The binder covers a patch of ribosomal protein uL30 from Koribacter versatilis made up of two loops, the adjoining strand residues and one face of a helix. It is a 92-residue minibinder that meets this surface with its first two helices.

Target sequence: MPRTRKKVEVKVAPKGAKLQLKWIRSAIQAPVKHKLVIKGLGFTRLNQVIVREDSPSIRGMVAKVPHLVEIVQQ

Starting binder: MRKLSKEELEEIAMAVLAAGEDIEGSGYNPKVIEEIIESWYNFFAKRFGSRFARRQVRHMKRFIREYKRKGIIPSAKEAANFLFRKVMEDLQ

In silico complex, binder last:
């Protein structure tokens, strides 16, 4: 039996969704705050691909460094 | 001889650490190495001029060439320590 939804669902990725992130450019020239974002995402080396949960927090971090990190299609 | 502010020294230290990590992770890929060198040059050229930047690039190229010839990948710490020492020596 279908249930009436009473509130608009928050626009988030499906539970368990993952992002593949690639660190594509050197952060040598980047401001310290952007270097810290790279480390905060969990990258350890240039051209590394890492997996993170697809969450607003992770997407917000990636959005701060779009010139250094890209989302890789999985 | 320049006096470095606390902020300038921190920026240099962070750039040096980033460069060391980039070198270790490069796998000696030519396009990655070219990116690292360009970024290293630009960082110093903006702050200390092109002559100083070219000197830092020369140190980095020599370091990478030496390790590549040996077939050894330097650790990020080893590369950062070398590069930082050269920067500080050349600022004196």
């Amino acid at each position: 039996m279908p249930r009436t939804r009473k509130k608009v669902e928050v626009k988030v990725a499906p539970k368990g969704a993952k992002l593949q992130l690639k660190w594509i450019r050197s952060a040598i020239q980047a401001p310290v705050k952007h270097k810290l974002v790279i480390k905060g995402l969990g990258f350890t080396r240039l051209n590394q691909v890492i997996v993170r949960e697809d969450s607003p927090s992770i997407r917000g971090m990636v959005a701060k460094v779009p010139h250094l990190v890209e989302i890789v299609q999985q | 001889m320049r006096k470095l502010s606390k902020e300038e020294l921190e920026e240099i230290a962070m750039a040096v650490l980033a460069a060391g990590e980039d070198i270790e992770g490069s796998g000696y890929n030519p396009k990655v190495i070219e990116e690292i060198i360009e970024s290293w040059y630009n960082f110093f050229a903006k702050r200390f001029g092109s002559r100083f930047a070219r000197r830092q690039v020369r140190h980095m190229k020599r370091f990478i060439r030496e390790y590549k010839r040996k077939g050894i990948i330097p650790s990020a710490k080893e590369a950062a320590n070398f590069l930082f020492r050269k920067v500080m020596e050349d600022l004196q």

All structures and outcomes here come from computation, with no laboratory measurement behind them. Each mutant is built on and compared with the reference, meaning the best design so far.

## Mutant 1: A18W + D22H

With A18W + D22H, predicted recognition of the target is far poorer. In the starting binder's first helix, Ala18 rests against target Ile28 and Asp22 hydrogen-bonds to target Ser26. The mutant cannot be placed reliably. Crowding or a lost hydrogen bond could be responsible, but the two substitutions are not separated.

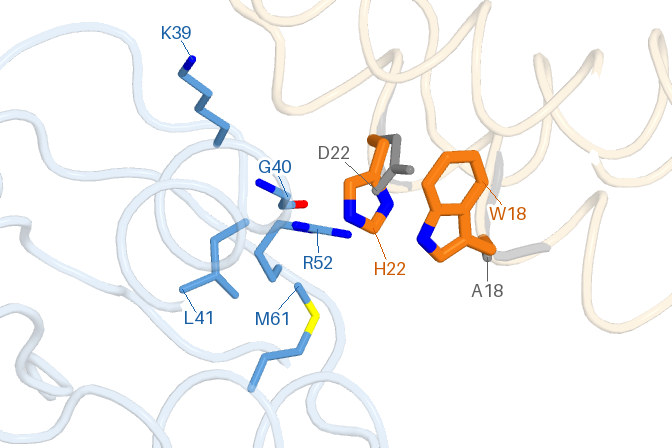
A18W + D22H near target Lys39, Leu41 and Arg52, with the old binder overlaid on the new pose, old side chains gray, new ones orange and target residues blue. Each close-up shows one of several predicted models, with close polar atoms joined by dashes; the text follows the consensus of the predictions, so the two can differ.

## Mutant 2: R2K + M14L

The computed effect of R2K + M14L on binding is neutral. Binder position 2 lies in a loop with no lasting target contact, while Leu14 in the first helix meets target Val32 and Lys35 just as methionine does. One hydrophobic side chain apparently stands in for another, and the reference is unchanged.

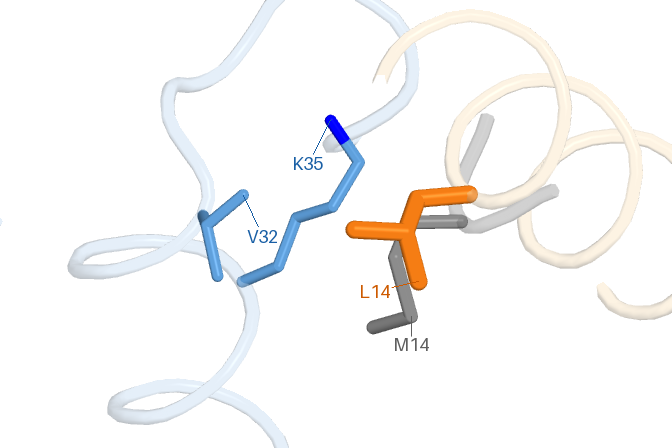
M14L beside target Val32 and Lys35.

## Mutant 3: A18M

A18M is a predicted improvement on the reference. Alanine reaches only target Ile28, whereas methionine also touches target Ala27 and Lys35. Its long, flexible, nonpolar side chain probably fills space that a methyl group leaves empty. A18M is carried forward.

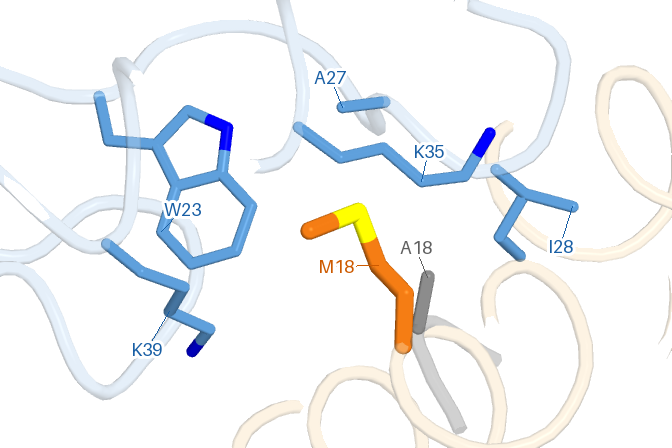
A18M among target Ala27, Ile28 and Lys35.

## Mutant 4: E21D

The E21D mutant probably binds worse, according to the prediction. Both acids at this first-helix position form a salt bridge with target Lys39. Elsewhere the helix gains some packing, but binder Glu35 loses its salt bridge to target Arg25. The shorter aspartate may keep its partner at the cost of shifting the binder, and it is not kept.

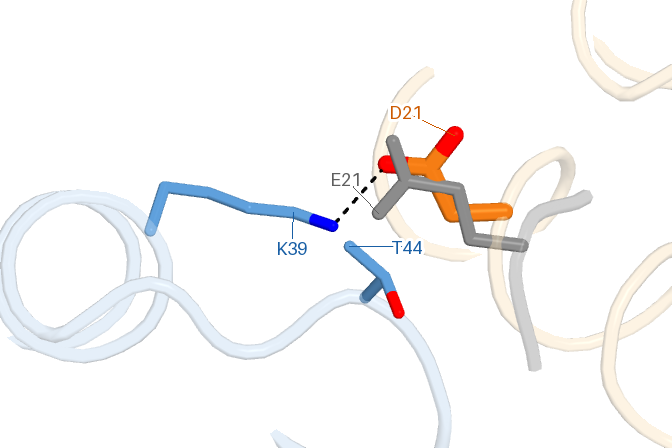
E21D with target Lys39 and Thr44.

## Mutant 5: E35K

With E35K, modelled binding drops sharply. Glu35, on the binder's second helix, pairs with target Arg25 and hydrogen-bonds to the backbone of target Ser26. Lysine cannot accept that bond and would put a positive charge beside the arginine, which may be why no dependable complex emerges.

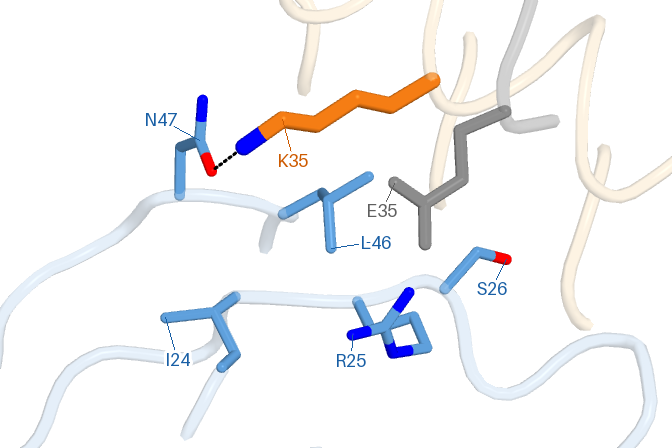
E35K near target Arg25, Ser26 and Leu46.

## Mutant 6: M18W + E35Y

In the M18W + E35Y mutant, predicted recognition is much poorer. A bulky ring replaces the methionine lying against target Ala27, Ile28 and Lys35, and target Arg25 loses its acidic partner. Either substitution could account for the lack of a trustworthy binding arrangement.

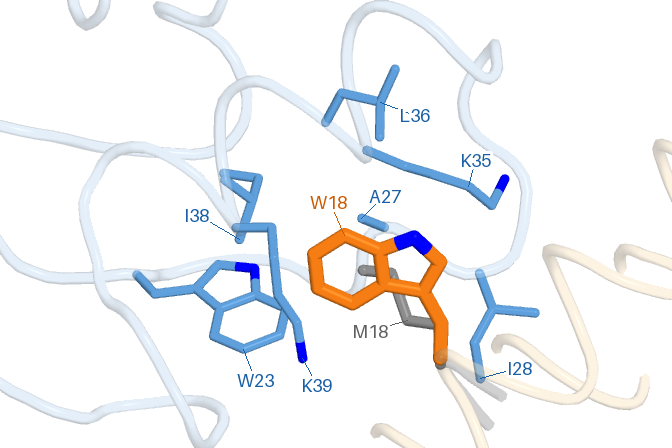
M18W among target Trp23, Ala27, Ile28 and Lys35.

## Mutant 7: M18Y

The computed effect of M18Y is strongly unfavorable. This time, replacing binder Met18 alone is enough to make the docking uncertain. Since methionine beats alanine and every aromatic mutant here fares badly, the space by target Ala27, Ile28 and Lys35 seems to suit a flexible chain better than a broad ring.

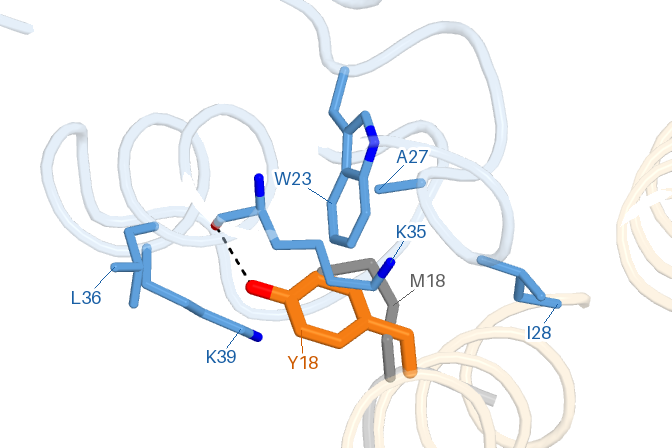
M18Y among target Ala27, Ile28 and Lys35.

## Mutant 8: E21V

E21V is a predicted step back from the reference. Valine touches target Trp23 but gives up the salt bridge to target Lys39. Binder Met14 also loses contact with target Val32, and binder Glu35 loses its bond to the target Ser26 backbone. The added packing apparently does not cover these losses.

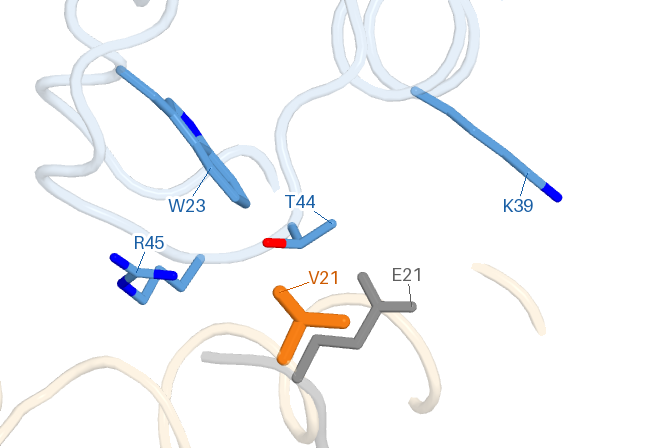
E21V with target Trp23 and Lys39.

## Mutant 9: F43Q

The F43Q mutant is expected to bind far worse. In the reference, Phe43 on the second helix lies against target Gln29, while the mutant yields no credible pose. The ring may provide a broad nonpolar surface or support the binder's own helices, roles that a polar amide would fill poorly.

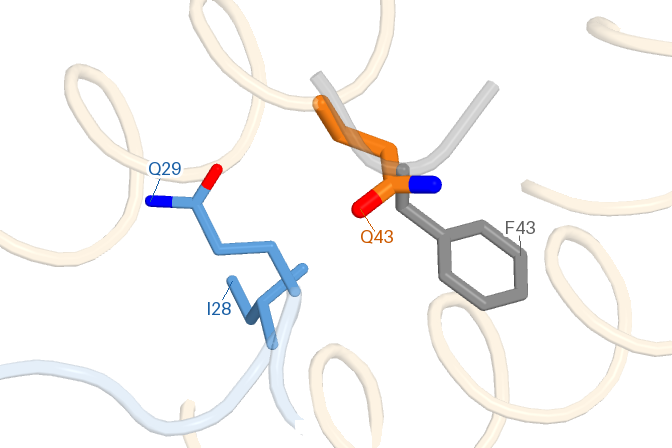
F43Q beside target Ile28 and Gln29.

## Mutant 10: M14E

With M14E, computed binding probably goes down. Glutamate keeps methionine's contact with target Val32 and also touches target Lys35, without forming a salt bridge. Meanwhile, binder Glu21 loses its bridge to target Lys39. Given that leucine is tolerated, position 14 seems to prefer nonpolar chemistry, and methionine stays.

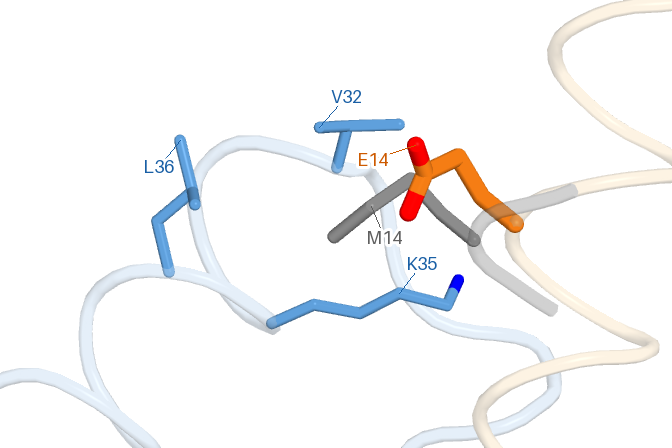
M14E beside target Val32, Lys35 and Leu36.

## Mutant 11: N42K

In the N42K mutant, predicted recognition is better. Both side chains sit against target Gln29 from the second helix, and the visible gain is a hydrogen bond between binder Ser39 and target Ser26. The benefit may therefore be indirect. N42K joins A18M in the reference.

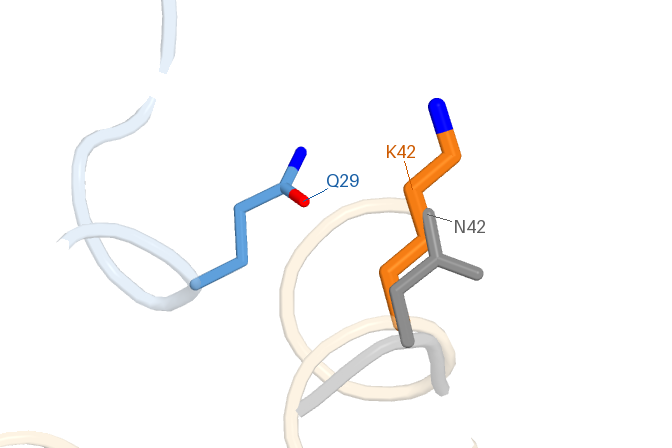
N42K next to target Gln29.

## Mutant 12: E21I + D22E

The computed effect of E21I + D22E is strongly favorable. Binder Ile21 gives up the salt bridge and only grazes target Trp23, Lys39 and Thr44. Binder Glu22 keeps aspartate's hydrogen bond to target Ser26, adds one to the backbone of target Ala27, and nestles against target Trp23, Ser26, Ile28 and Leu46.

Glutamate's extra methylene plausibly lets it reach farther into the loop, outweighing some lost second-helix contacts. Neither substitution is tested alone, though, so the gain belongs to the pair. Both are carried forward.

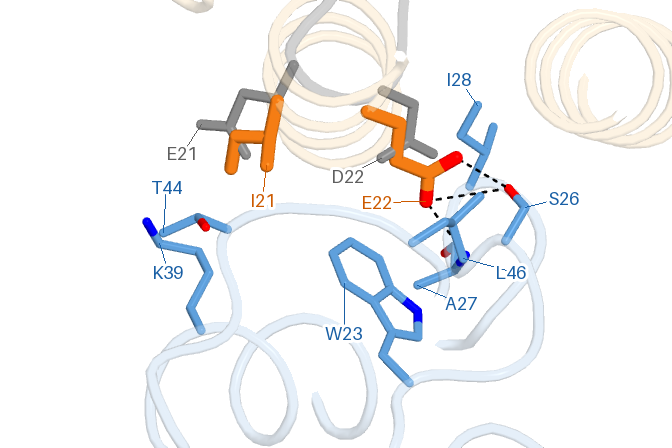
E21I + D22E with target Trp23, Ser26, Ala27, Ile28 and Lys39.

## Mutant 13: I36M

I36M brings no predicted change from the reference. On the second helix, isoleucine brushes target Ile28 and Leu46, and methionine brushes target Ser26 and Ile28. Packing against target Ile28 passes from binder Ser39 to Trp40, apparently an even exchange.

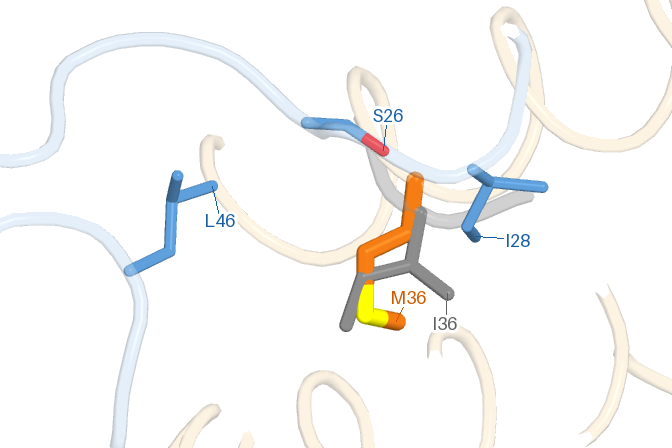
I36M near target Ser26, Ile28 and Leu46.

## Mutant 14: I36F

The I36F mutant is expected to bind about as well as the reference. Even phenylalanine only skims target Ser26 and Ile28, and packing shifts elsewhere bring no net benefit. This position appears to tolerate several hydrophobic shapes, and the binder keeps Ile36.

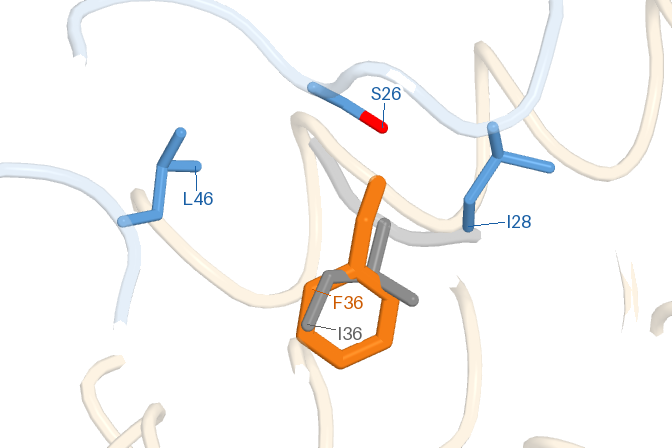
I36F near target Ser26, Ile28 and Leu46.

## Mutant 15: E11R + G25Y

With E11R + G25Y, modelled binding goes down. On the first helix, position 11 loses its faint contact with target Val32, while Tyr25 leans on target Arg45, which glycine hardly reaches. Binder Met14 and Met18 lose contact with target Lys35 and Trp23, respectively. The helix may sit less well, but neither substitution can be singled out.

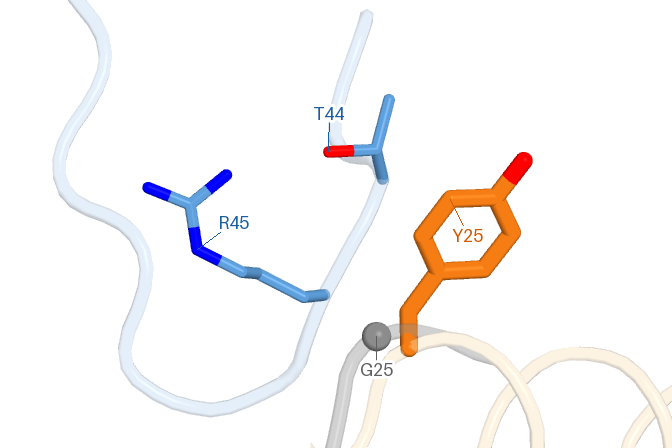
G25Y beside target Thr44 and Arg45.

## Mutant 16: V32D + K42N

The computed effect of V32D + K42N is neutral. Binder position 32, on the second helix, trades packing against target Leu46 for a hydrogen bond to target Asn47. Binder Asn42 touches target Gln29 as lysine does. Neither substitution is kept.

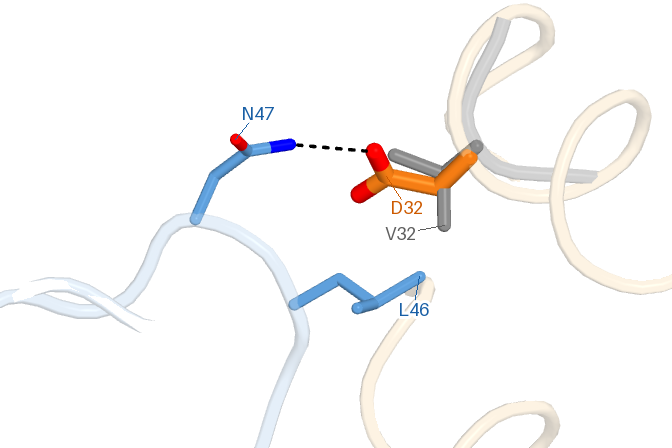
V32D with target Leu46 and Asn47.

## Mutant 17: K42N

K42N alone is predicted to be level with the reference. Contact with target Gln29 persists, and binder Lys46 gains a hydrogen bond to it. Lysine's earlier advantage thus seems to depend on the surrounding sequence, and V32D in the previous mutant looks roughly neutral too. The reference retains Lys42.

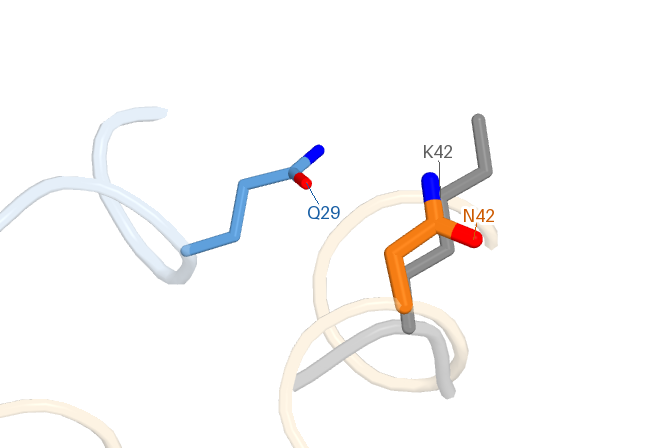
K42N next to target Gln29.

## Mutant 18: W40T

The W40T mutant is predicted to bind slightly better. Neither residue at this second-helix position does more than graze target Ile28, but binder Ile36 now settles against it. Removing the large ring may allow a closer fit nearby. W40T is carried forward.

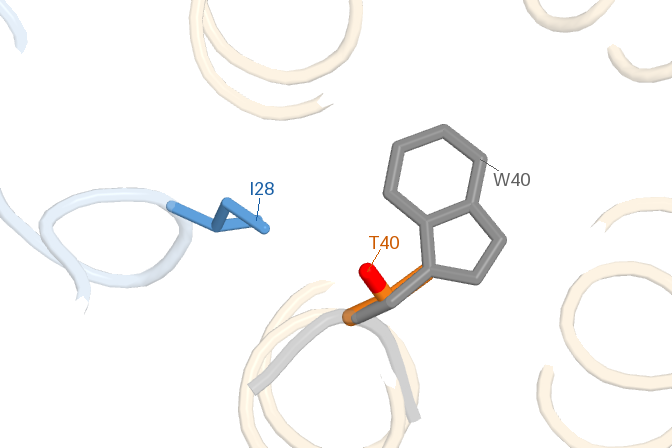
W40T near target Ile28.

## Mutant 19: V32E + T40Y

With V32E + T40Y, computed binding falls. Binder Glu32 exchanges contact with target Leu46 for a hydrogen bond to target Asn47. Binder Tyr40 presses on target Ile28, while binder Ile36 loses that contact. Target Gln29 gains a hydrogen bond from binder Ser39 but loses binder Phe43, and binder Lys42 approaches the like-charged target Arg25. This rearrangement may explain the loss, though it cannot be assigned to either substitution.

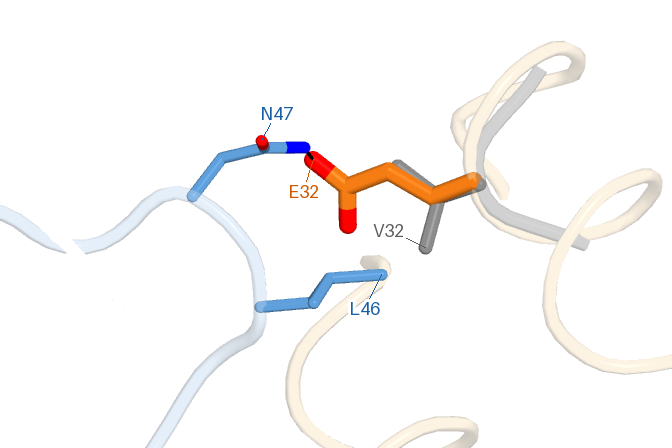
V32E with target Leu46 and Asn47.

## What the target wants from a binder

The best design overall is mutant 18, carrying A18M + E21I + D22E + W40T + N42K. Its interface is confidently modelled, and it is predicted to bind far better than the start.

Final binder: MRKLSKEELEEIAMAVLMAGIEIEGSGYNPKVIEEIIESTYKFFAKRFGSRFARRQVRHMKRFIREYKRKGIIPSAKEAANFLFRKVMEDLQ

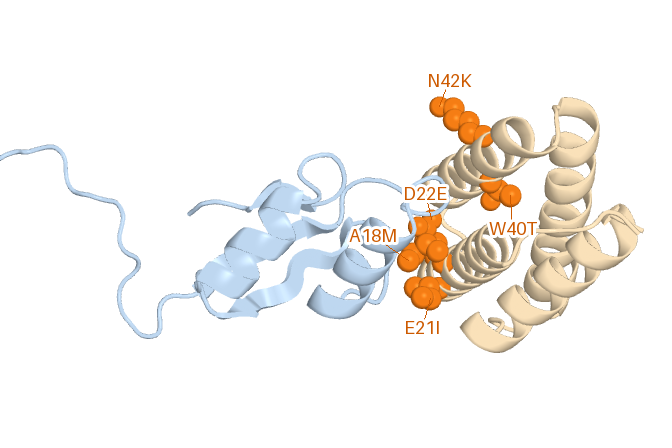
The final complex, with the target pale blue, the binder pale orange and side chains that differ from the start as orange spheres.

On the binder's first helix, the predictions favor methionine or leucine at position 14, against the target helix, and a flexible methionine at 18, among target Trp23, Ala27, Ile28 and Lys35. They also favor binder Ile21 together with Glu22, whose carboxylate hydrogen-bonds to target Ser26 and the Ala27 backbone.

On the second helix, they favor Glu35 facing target Arg25 and Ser26, and Phe43 against target Gln29. Binder Ser39 adds hydrogen bonds to the same loop, although it is never varied. Threonine has a slight edge over tryptophan at 40, position 36 accepts several hydrophobic residues, and lysine at 42 helps in only one of the backgrounds tested.

The predictions argue against aromatic rings at binder position 18, charge reversal at 35, glutamine at 43 and probably an acid at 14. With Asp22 still in place, replacing binder Glu21 with valine, or probably aspartate, is also unfavorable. A new contact is worth judging alongside what it displaces, since several mutants gain one locally and still lose predicted binding overall.